The starting design was a 94-residue helical minibinder, modelled against a loop-rich surface of the ATP--guanido phosphotransferase from a Clostridiaceae bacterium.

Target sequence: MSWYEEHGADQDVVISTRVRFARNIKGYKFPHLLNSEKTAELTNEVVTAVQRLDPKSFHMVELNSMNLIDKQSLAERHLISPQLINSKQNKSLLINQNEDLSVLILDEDHLRIQAIKAGFSPDQAFVQAKNLAVALESVLEIACDQEFGYLTACPTNVGTGLRISALLHVPGLEYLNQLKYMIDSLRRSGFTVRGYYGEGSSEQGQMLQISNQITLGKTDQELVNQFKTILSVFIKQEREARKHWYEREQIKLQDKIYRSKAILSNAYLIGHEEAFNCLSDVRLGRALGFEGFPDYTDILTLTYLIGVGSIQKKEGQILNSEQRDIARAKLIKKYFADFINNKDH

Starting binder sequence: MTLSERLERLARSASPERRAKMERIAAGFPQGEIFAAWLVNQMEMIFEGPFGLTEEEKDELVDALLELAEARTPEEAARVLQENGDPELLARLA

Predicted starting complex, target first:
């Protein structure tokens, strides 16, 4: 069972929470300046350390030995950045079975230790990632300055090396035309904000990723607490915006949401962007309490499975655009048919 | 090679203006051996990394590192990153 099949707090607004620690090992240059001998040496050192600490939980994936479809599927599940799909430099990923804990080796930093949880789960993600980071520090010589903390490739991560982020679904704030104000306020407070595929989140399922930015001069707990405080405000604001929207334009909103559900339930062809936007509307319908809508775990699972790489991986072959649209539509219809027949959802 | 020798190697091909900034960065090394090593690693990433930086972008990054090298506390360094940072440009080193 993967992490995205699990329930989390505040799932009506917060899709997922991620905690990531950047760490570097003494005596090595940053990854872009390492030769192949040094990359192999460092990779073996890290893999050995993880196996010593937890010999059964992690499996290793070498990105250069994967086909394109498998790498695309990893990127769609947020286990690697999209830039790594076509990287010529060999990089390794250690992943546990449910994919909620991973170590990416030789990306930006020597180590990126990541935990991801469904919903608004900052404490749980923090504890899981921090425990592994501390364990690895006990067996690896991590570059940490007594005054400035952990030293990282990107200067903004120096300090704790902690990146905490949440992916929010914000259709209400978009409706009220409040997203720009929210984004500006967050940026002034030292947070980064990105859409799911860049700026203009309305085309991208009305989702925003909010992350801390500067870690220097703060403790782990201060960063976690600040993040929780800020996100709690925006969760409440999104809920109020949805309530206002529904009260003012109930029929129009119902029509929008039920049309999207009908498309997902009945289409014989559907492109990725259309499916993603329809799932966003269905997610809002679930949050508003509409009957006959799938649970958040089904919506999130579908959101990953409909990706270009993931649909081809499921079919076991390379597909052209029309073949992907057919396969995507069939998968979505099967989920909606199974959901309707299952009374315990 | 020492940290000063590594930085001096980068300075050999630098303009007089850049070289002067690199020398000021080296003067910041008393903050600690590990942080000094980090500063040298950053300079090597700017000038030897595969990031396709323009000469103007390199100058902006060198200026940011100079301010960090001159910061005396973590709080001062955080202010430098927040006030003078171009976070998109700083992220290019990653």
């Amino acid at each position: 069972m993967s992490w995205y099949e699990e329930h989390g707090a505040d799932q009506d607004v917060v899709i997922s929470t991620r905690v990531r620690f950047a760490r570097n090992i003494k005596g090595y240059k940053f990854p872009h300046l390492l030769n192949s001998e040094k990359t192999a040496e460092l990779t073996n050192e890290v893999v050995t350390a993880v196996q010593r600490l937890d010999p059964k939980s992690f499996h290793m994936v070498e990105l250069n030995s994967m086909n394109l479809i498998d790498k695309q599927s990893l990127a769609e599940r947020h286990l690697i950045s999209p830039q790594l799909i076509n990287s010529k430099q060999n990089k390794s990923l250690l992943i546990n079975q449910n994919e909620d804990l991973s170590v990416l080796i030789l990306d930006e930093d020597h180590l990126r230790i990541q935990a991801i949880k469904a919903g608004f789960s900052p404490d749980q993600a923090f504890v899981q990632a921090k425990n592994l980071a501390v364990a690895l520090e006990s067996v690896l010589e991590i570059a940490c300055d007594q005054e400035f903390g952990y030293l990282t490739a990107c200067p903004t991560n120096v300090g704790t090396g902690l990146r905490i982020s949440a992916l929010l679904h914000v259709p209400g704030l978009e409706y009220l035309n409040q997203l720009k104000y929210m984004i500006d306020s967050l940026r002034r407070s030292g947070f980064t904000v990105r859409g799911y595929y860049g700026e203009g989140s309305s085309e991208q399922g009305q989702m925003l990723q909010i992350s801390n930015q500067i870690t220097l001069g703060k403790t782990d707990q201060e960063l976690v607490n600040q993040f929780k405080t800020i996100l709690s405000v925006f969760i409440k604001q999104e809920r109020e915006a949805r309530k206002h929207w529904y009260e003012r334009e109930q029929i129009k909103l119902q029509d929008k949401i039920y049309r999207s559900k009908a498309i997902l339930s009945n289409a014989y062809l559907i492109g990725h962007e259309e499916a993603f936007n329809c799932l966003s509307d269905v997610r809002l319908g679930r949050a508003l309490g509409f009957e006959g809508f799938p649970d958040y775990t089904d919506i999130l699972t579908l959101t990953y499975l409909i990706g270009v790489g993931s649909i081809q991986k499921k079919e076991g072959q390379i597909l052209n655009s029309e073949q992907r649209d057919i396969a995507r539509a069939k998968l979505i219809k099967k989920y909606f048919a199974d959901f309707i027949n299952n009374k315990d959802h | 090679m020492t940290l000063s020798e590594r930085l001096e190697r980068l300075a050999r091909s630098a303009s007089p203006e850049r070289r002067a900034k690199m020398e000021r960065i080296a003067a910041g090394f008393p903050q600690g051996e590990i942080f000094a090593a980090w500063l040298v690693n950053q300079m090597e990433m700017i000038f030897e990394g595969p990031f396709g930086l323009t000469e103007e972008e390199k100058d902006e990054l060198v200026d940011a590192l100079l301010e960090l090298a001159e910061a005396r506390t973590p709080e001062e360094a955080a202010r430098v990153l927040q006030e003078n940072g171009d976070p998109e440009l700083l992220a290019r080193l990653a």

The binder's third helix ran across the site, with W38 lying against target F30, L151, P155 and V158 and hydrogen bonding to the backbone of target T152. Its fifth helix reached target F148 and L216. All structures and binding effects described here were computed predictions, not measurements.

The first step made the edit P74S in the binder's fifth helix, where proline had rested against target L216. In the P74S variant, the binder's predicted hold on the target was stronger. Serine hydrogen bonded with the side chain and backbone of target E147, probably benefiting from a hydroxyl and a backbone NH that proline lacks. This variant became the working design.

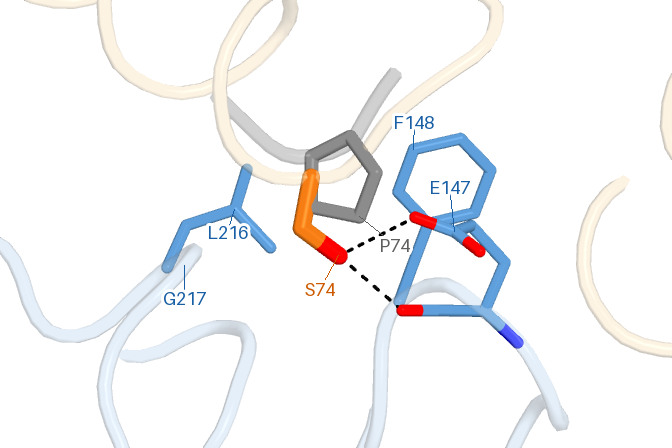
P74S beside target E147, F148, L216 and G217, with the old side chain gray, the new one orange and target residues blue. The close-ups each come from a single predicted structure, whose polar contacts are dashed; a bond that most other predictions lack is treated as absent in the text.

Next came G28K/Q42M. Binder G28, in the second helix, had no lasting target contact, while Q42, in the third, touched target F30 and hydrogen bonded to the target backbone at T152 and A153. With these edits the modelled interaction was reinforced, and both were kept. The lysine found no steady partner, but methionine lay against target F30, A153 and P155. Nonpolar packing may have suited this patch better than hydrogen bonds, though neither edit was tested alone.

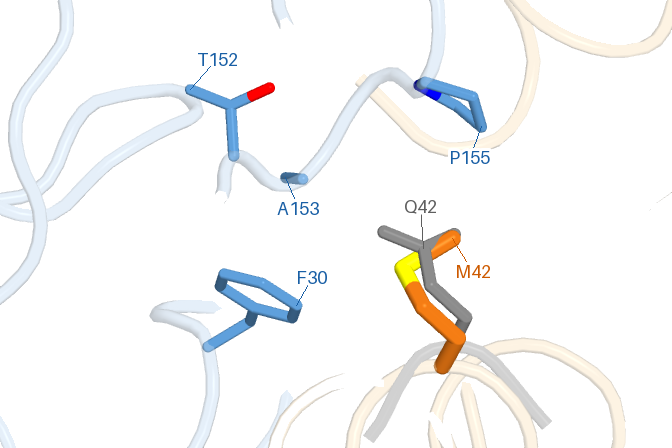
Q42M with target F30, T152, A153 and P155.

E48V/A94P changed a third-helix glutamate that grazed target L33 and the terminal alanine, which touched target E108. The binder was now predicted to bind far less readily, and the pair was dropped. The variant could not be placed reliably on the target, so no contacts were available to explain the loss.

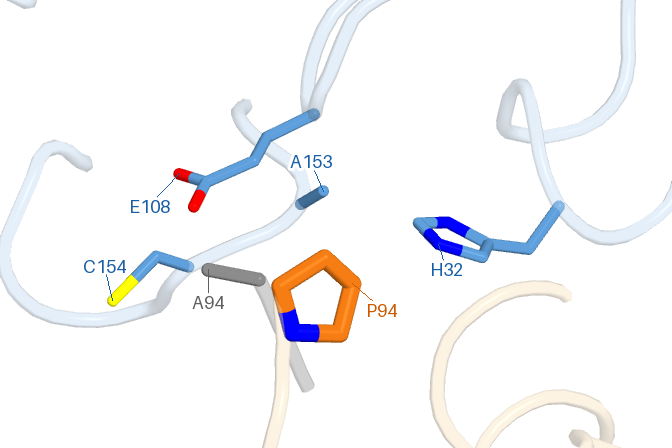
A94P with target H32, E108, A153 and C154.

A77Y/L93I replaced a fifth-helix alanine lying against target F148 and L216, and a sixth-helix leucine that brushed target H32 and A153. The pair rendered the binder more potent in predicted binding and joined the working design. Tyrosine kept alanine's partners, reached target V158 and hydrogen bonded to the backbone of target P155, whereas isoleucine made no lasting contact. The ring plausibly filled spare space, although the two contributions were not separated.

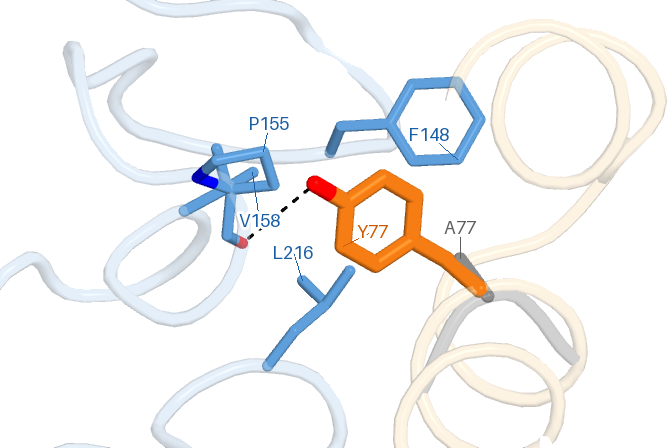
A77Y among target F148, P155, V158 and L216.

E44D/Y77I exchanged that tyrosine and shortened a third-helix glutamate resting on target K29. In this variant the computed hold was far weaker, and neither edit was retained. Aspartate formed a salt bridge with target K29, but isoleucine reached neither target V158 nor the P155 backbone. Losing the tyrosine's reach was a likely cause, though E44D could have shared the blame.

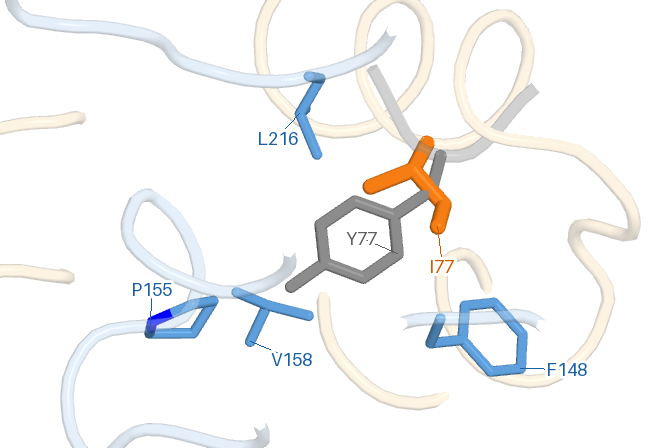
Y77I among target F148, P155, V158 and L216.

F35I/E48D altered two third-helix residues, the first touching target F148 and the second skimming target K29 and L33. The predicted interaction was essentially undisturbed, so the working design stood. Isoleucine contacted target D145 and L151 as well as F148, and aspartate stayed at the margin. Extra neighbours apparently did not amount to a better fit.

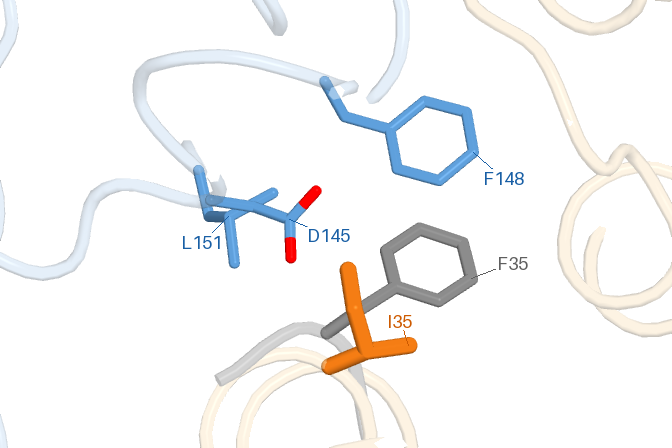
F35I beside target D145, F148 and L151.

In A78G/L90R, the fifth-helix alanine had only grazed target L216, while the sixth-helix leucine had leaned on target P155. The binder was now expected to bind much less readily, and the pair was discarded. Arginine lay against target T156 instead, and binder A94 lost contact with target E108 and A153. A charge beside a nonpolar patch, a helix loosened by glycine, or both could have been responsible.

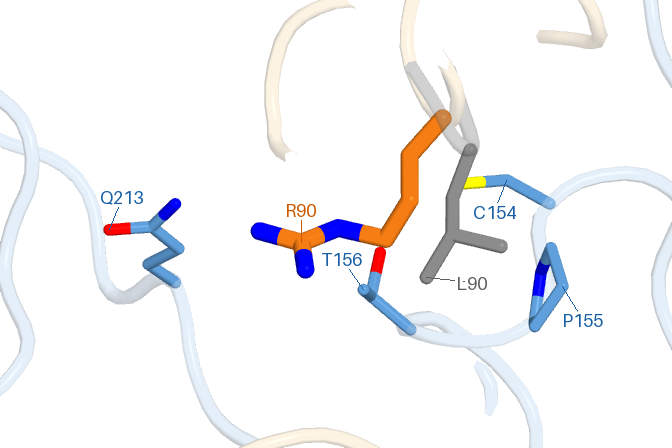
L90R with target C154, P155, T156 and Q213.

The following step, E75D, shortened a fifth-helix glutamate near the like charge of target E147. It left the binder about equally potent in predicted binding and was not adopted. Aspartate had no steady target contact, suggesting that the original repulsion had cost little.

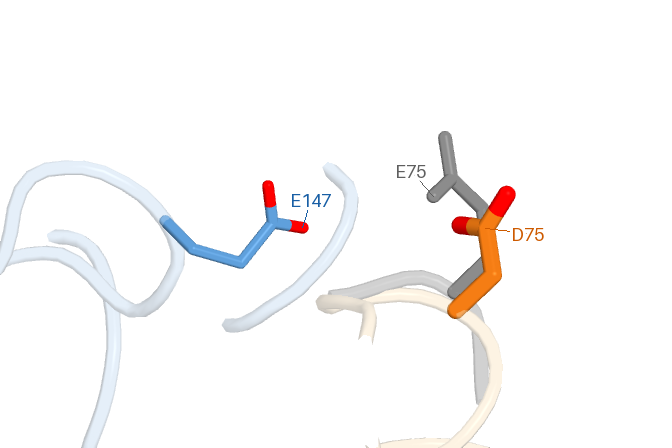
E75D near target E147.

F35R put a charged side chain in place of the ring that touched target F148. In the F35R variant, the modelled hold was practically unchanged, and phenylalanine stayed. Arginine still met target F148, perhaps through its hydrocarbon stem or its flat guanidinium group.

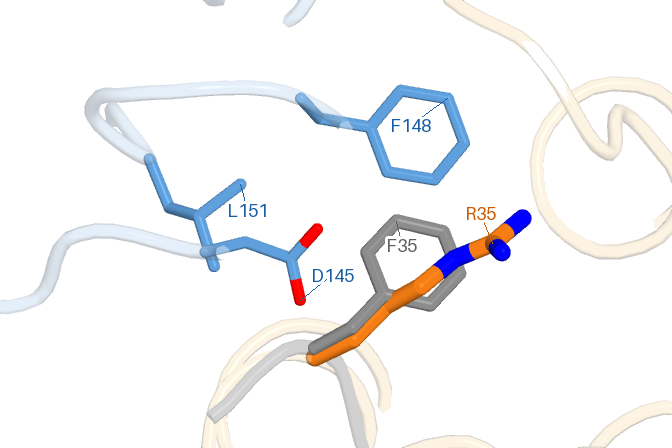
F35R beside target D145, F148 and L151.

F35L offered target F148 an aliphatic partner in place of the same ring. The computed interaction was largely undisturbed, and the edit was set aside. Leucine preserved the contact, as isoleucine and arginine had, so the position seemed not to need an aromatic ring.

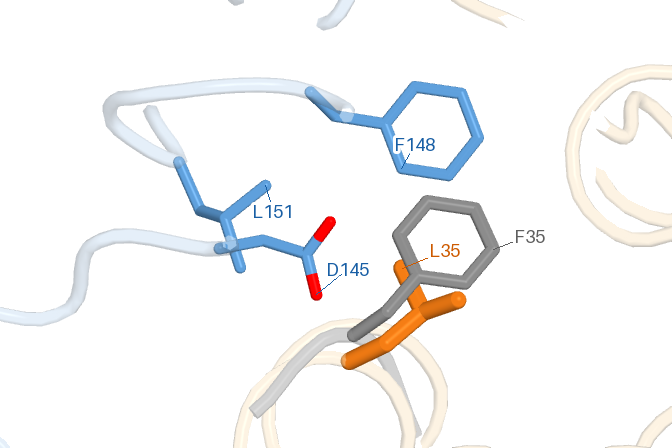
F35L beside target D145, F148 and L151.

N41T changed a third-helix asparagine that lay against target F30. The binder was now predicted to bind far less readily, so asparagine was retained. Threonine still touched target F30, leaving the loss unexplained by contacts. Its beta-branched shape may have fitted the helix poorly.

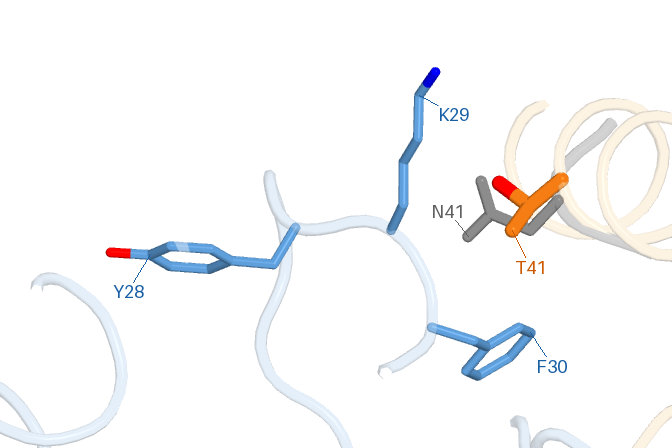
N41T with target Y28, K29 and F30.

A94T enlarged the binder's terminal residue, which sat against target E108, A153 and C154. The edit made the binder neither clearly more nor less potent in the prediction and was not carried forward. Threonine lost target A153 but gained a hydrogen bond from its backbone to target H32, possibly an even trade.

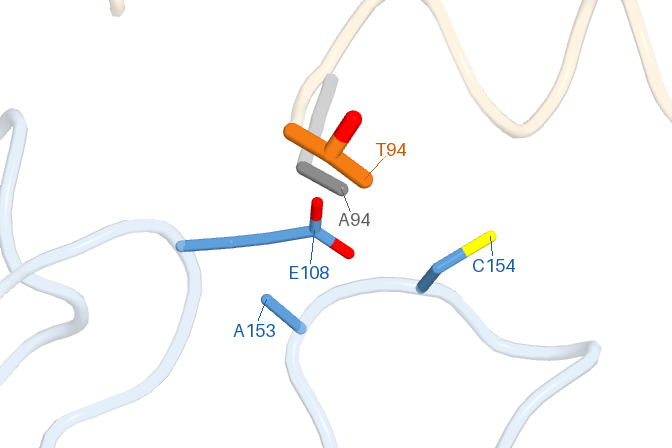
A94T with target E108, A153 and C154.

Y77E replaced the tyrosine that spanned target F148, V158 and L216 and bonded to the target's P155 backbone. In the Y77E variant, the predicted hold was far weaker, and tyrosine stayed. No reliable binding arrangement emerged. Glutamate probably could not replace the ring's packing, and its charge would be costly to bury among nonpolar residues.

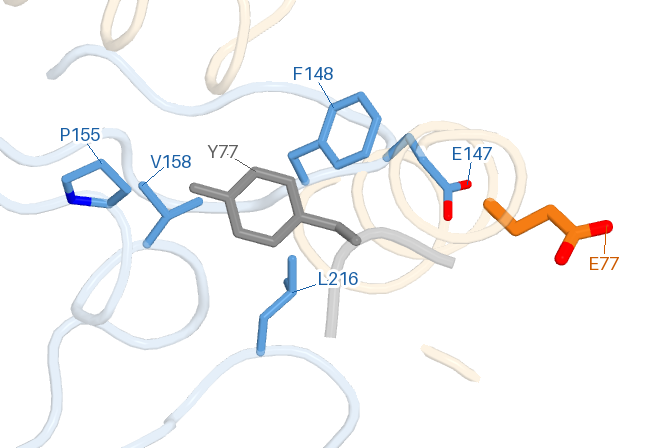
Y77E, laid onto the working design's pose, with target E147, F148, P155, V158 and L216.

I34L moved the branch point of a third-helix side chain that touched target K26, A143, C144 and L151. The modelled interaction was much as before, and the edit was not kept. Leucine retained only target K26, implying that the other contacts contributed little.

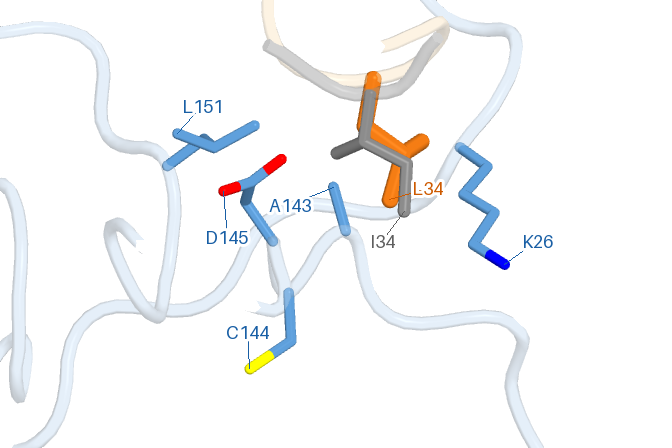
I34L with target K26, A143, C144, D145 and L151.

The best design therefore carried G28K/Q42M/P74S/A77Y/L93I. It had a confidently modelled interface and was predicted to bind far better than the starting design.

Final binder sequence: MTLSERLERLARSASPERRAKMERIAAKFPQGEIFAAWLVNMMEMIFEGPFGLTEEEKDELVDALLELAEARTSEEYARVLQENGDPELLARIA

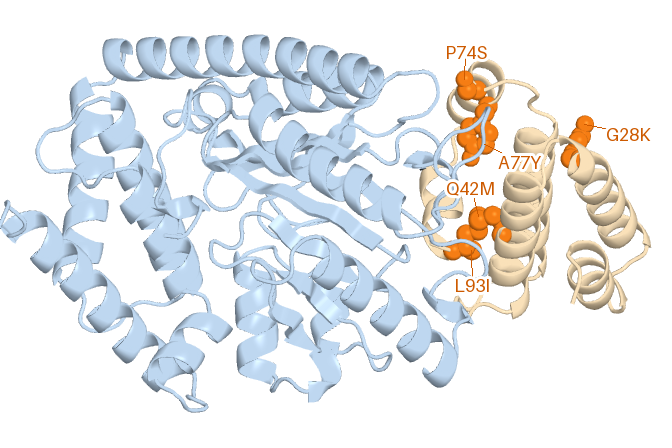
The final complex, with the target pale blue, the binder pale orange and side chains that differ from the start as orange spheres.

The predictions favored a binder that covered the target's nonpolar F30, F148, L151, P155, V158 and L216 with large side chains while hydrogen bonding to nearby backbone. Binder W38, which was never varied, and Y77 did both. Binder M42 and M45 added nonpolar packing around target F30, and serine was preferred to proline at binder position 74, beside target E147. Binder positions 34, 35 and 75 tolerated the replacements tried, as position 94 tolerated threonine, but without gain. The edits to avoid were glutamate at 77 and threonine at 41, together with E44D/Y77I, E48V/A94P and A78G/L90R, whose large predicted penalties could be assigned only to the pairs.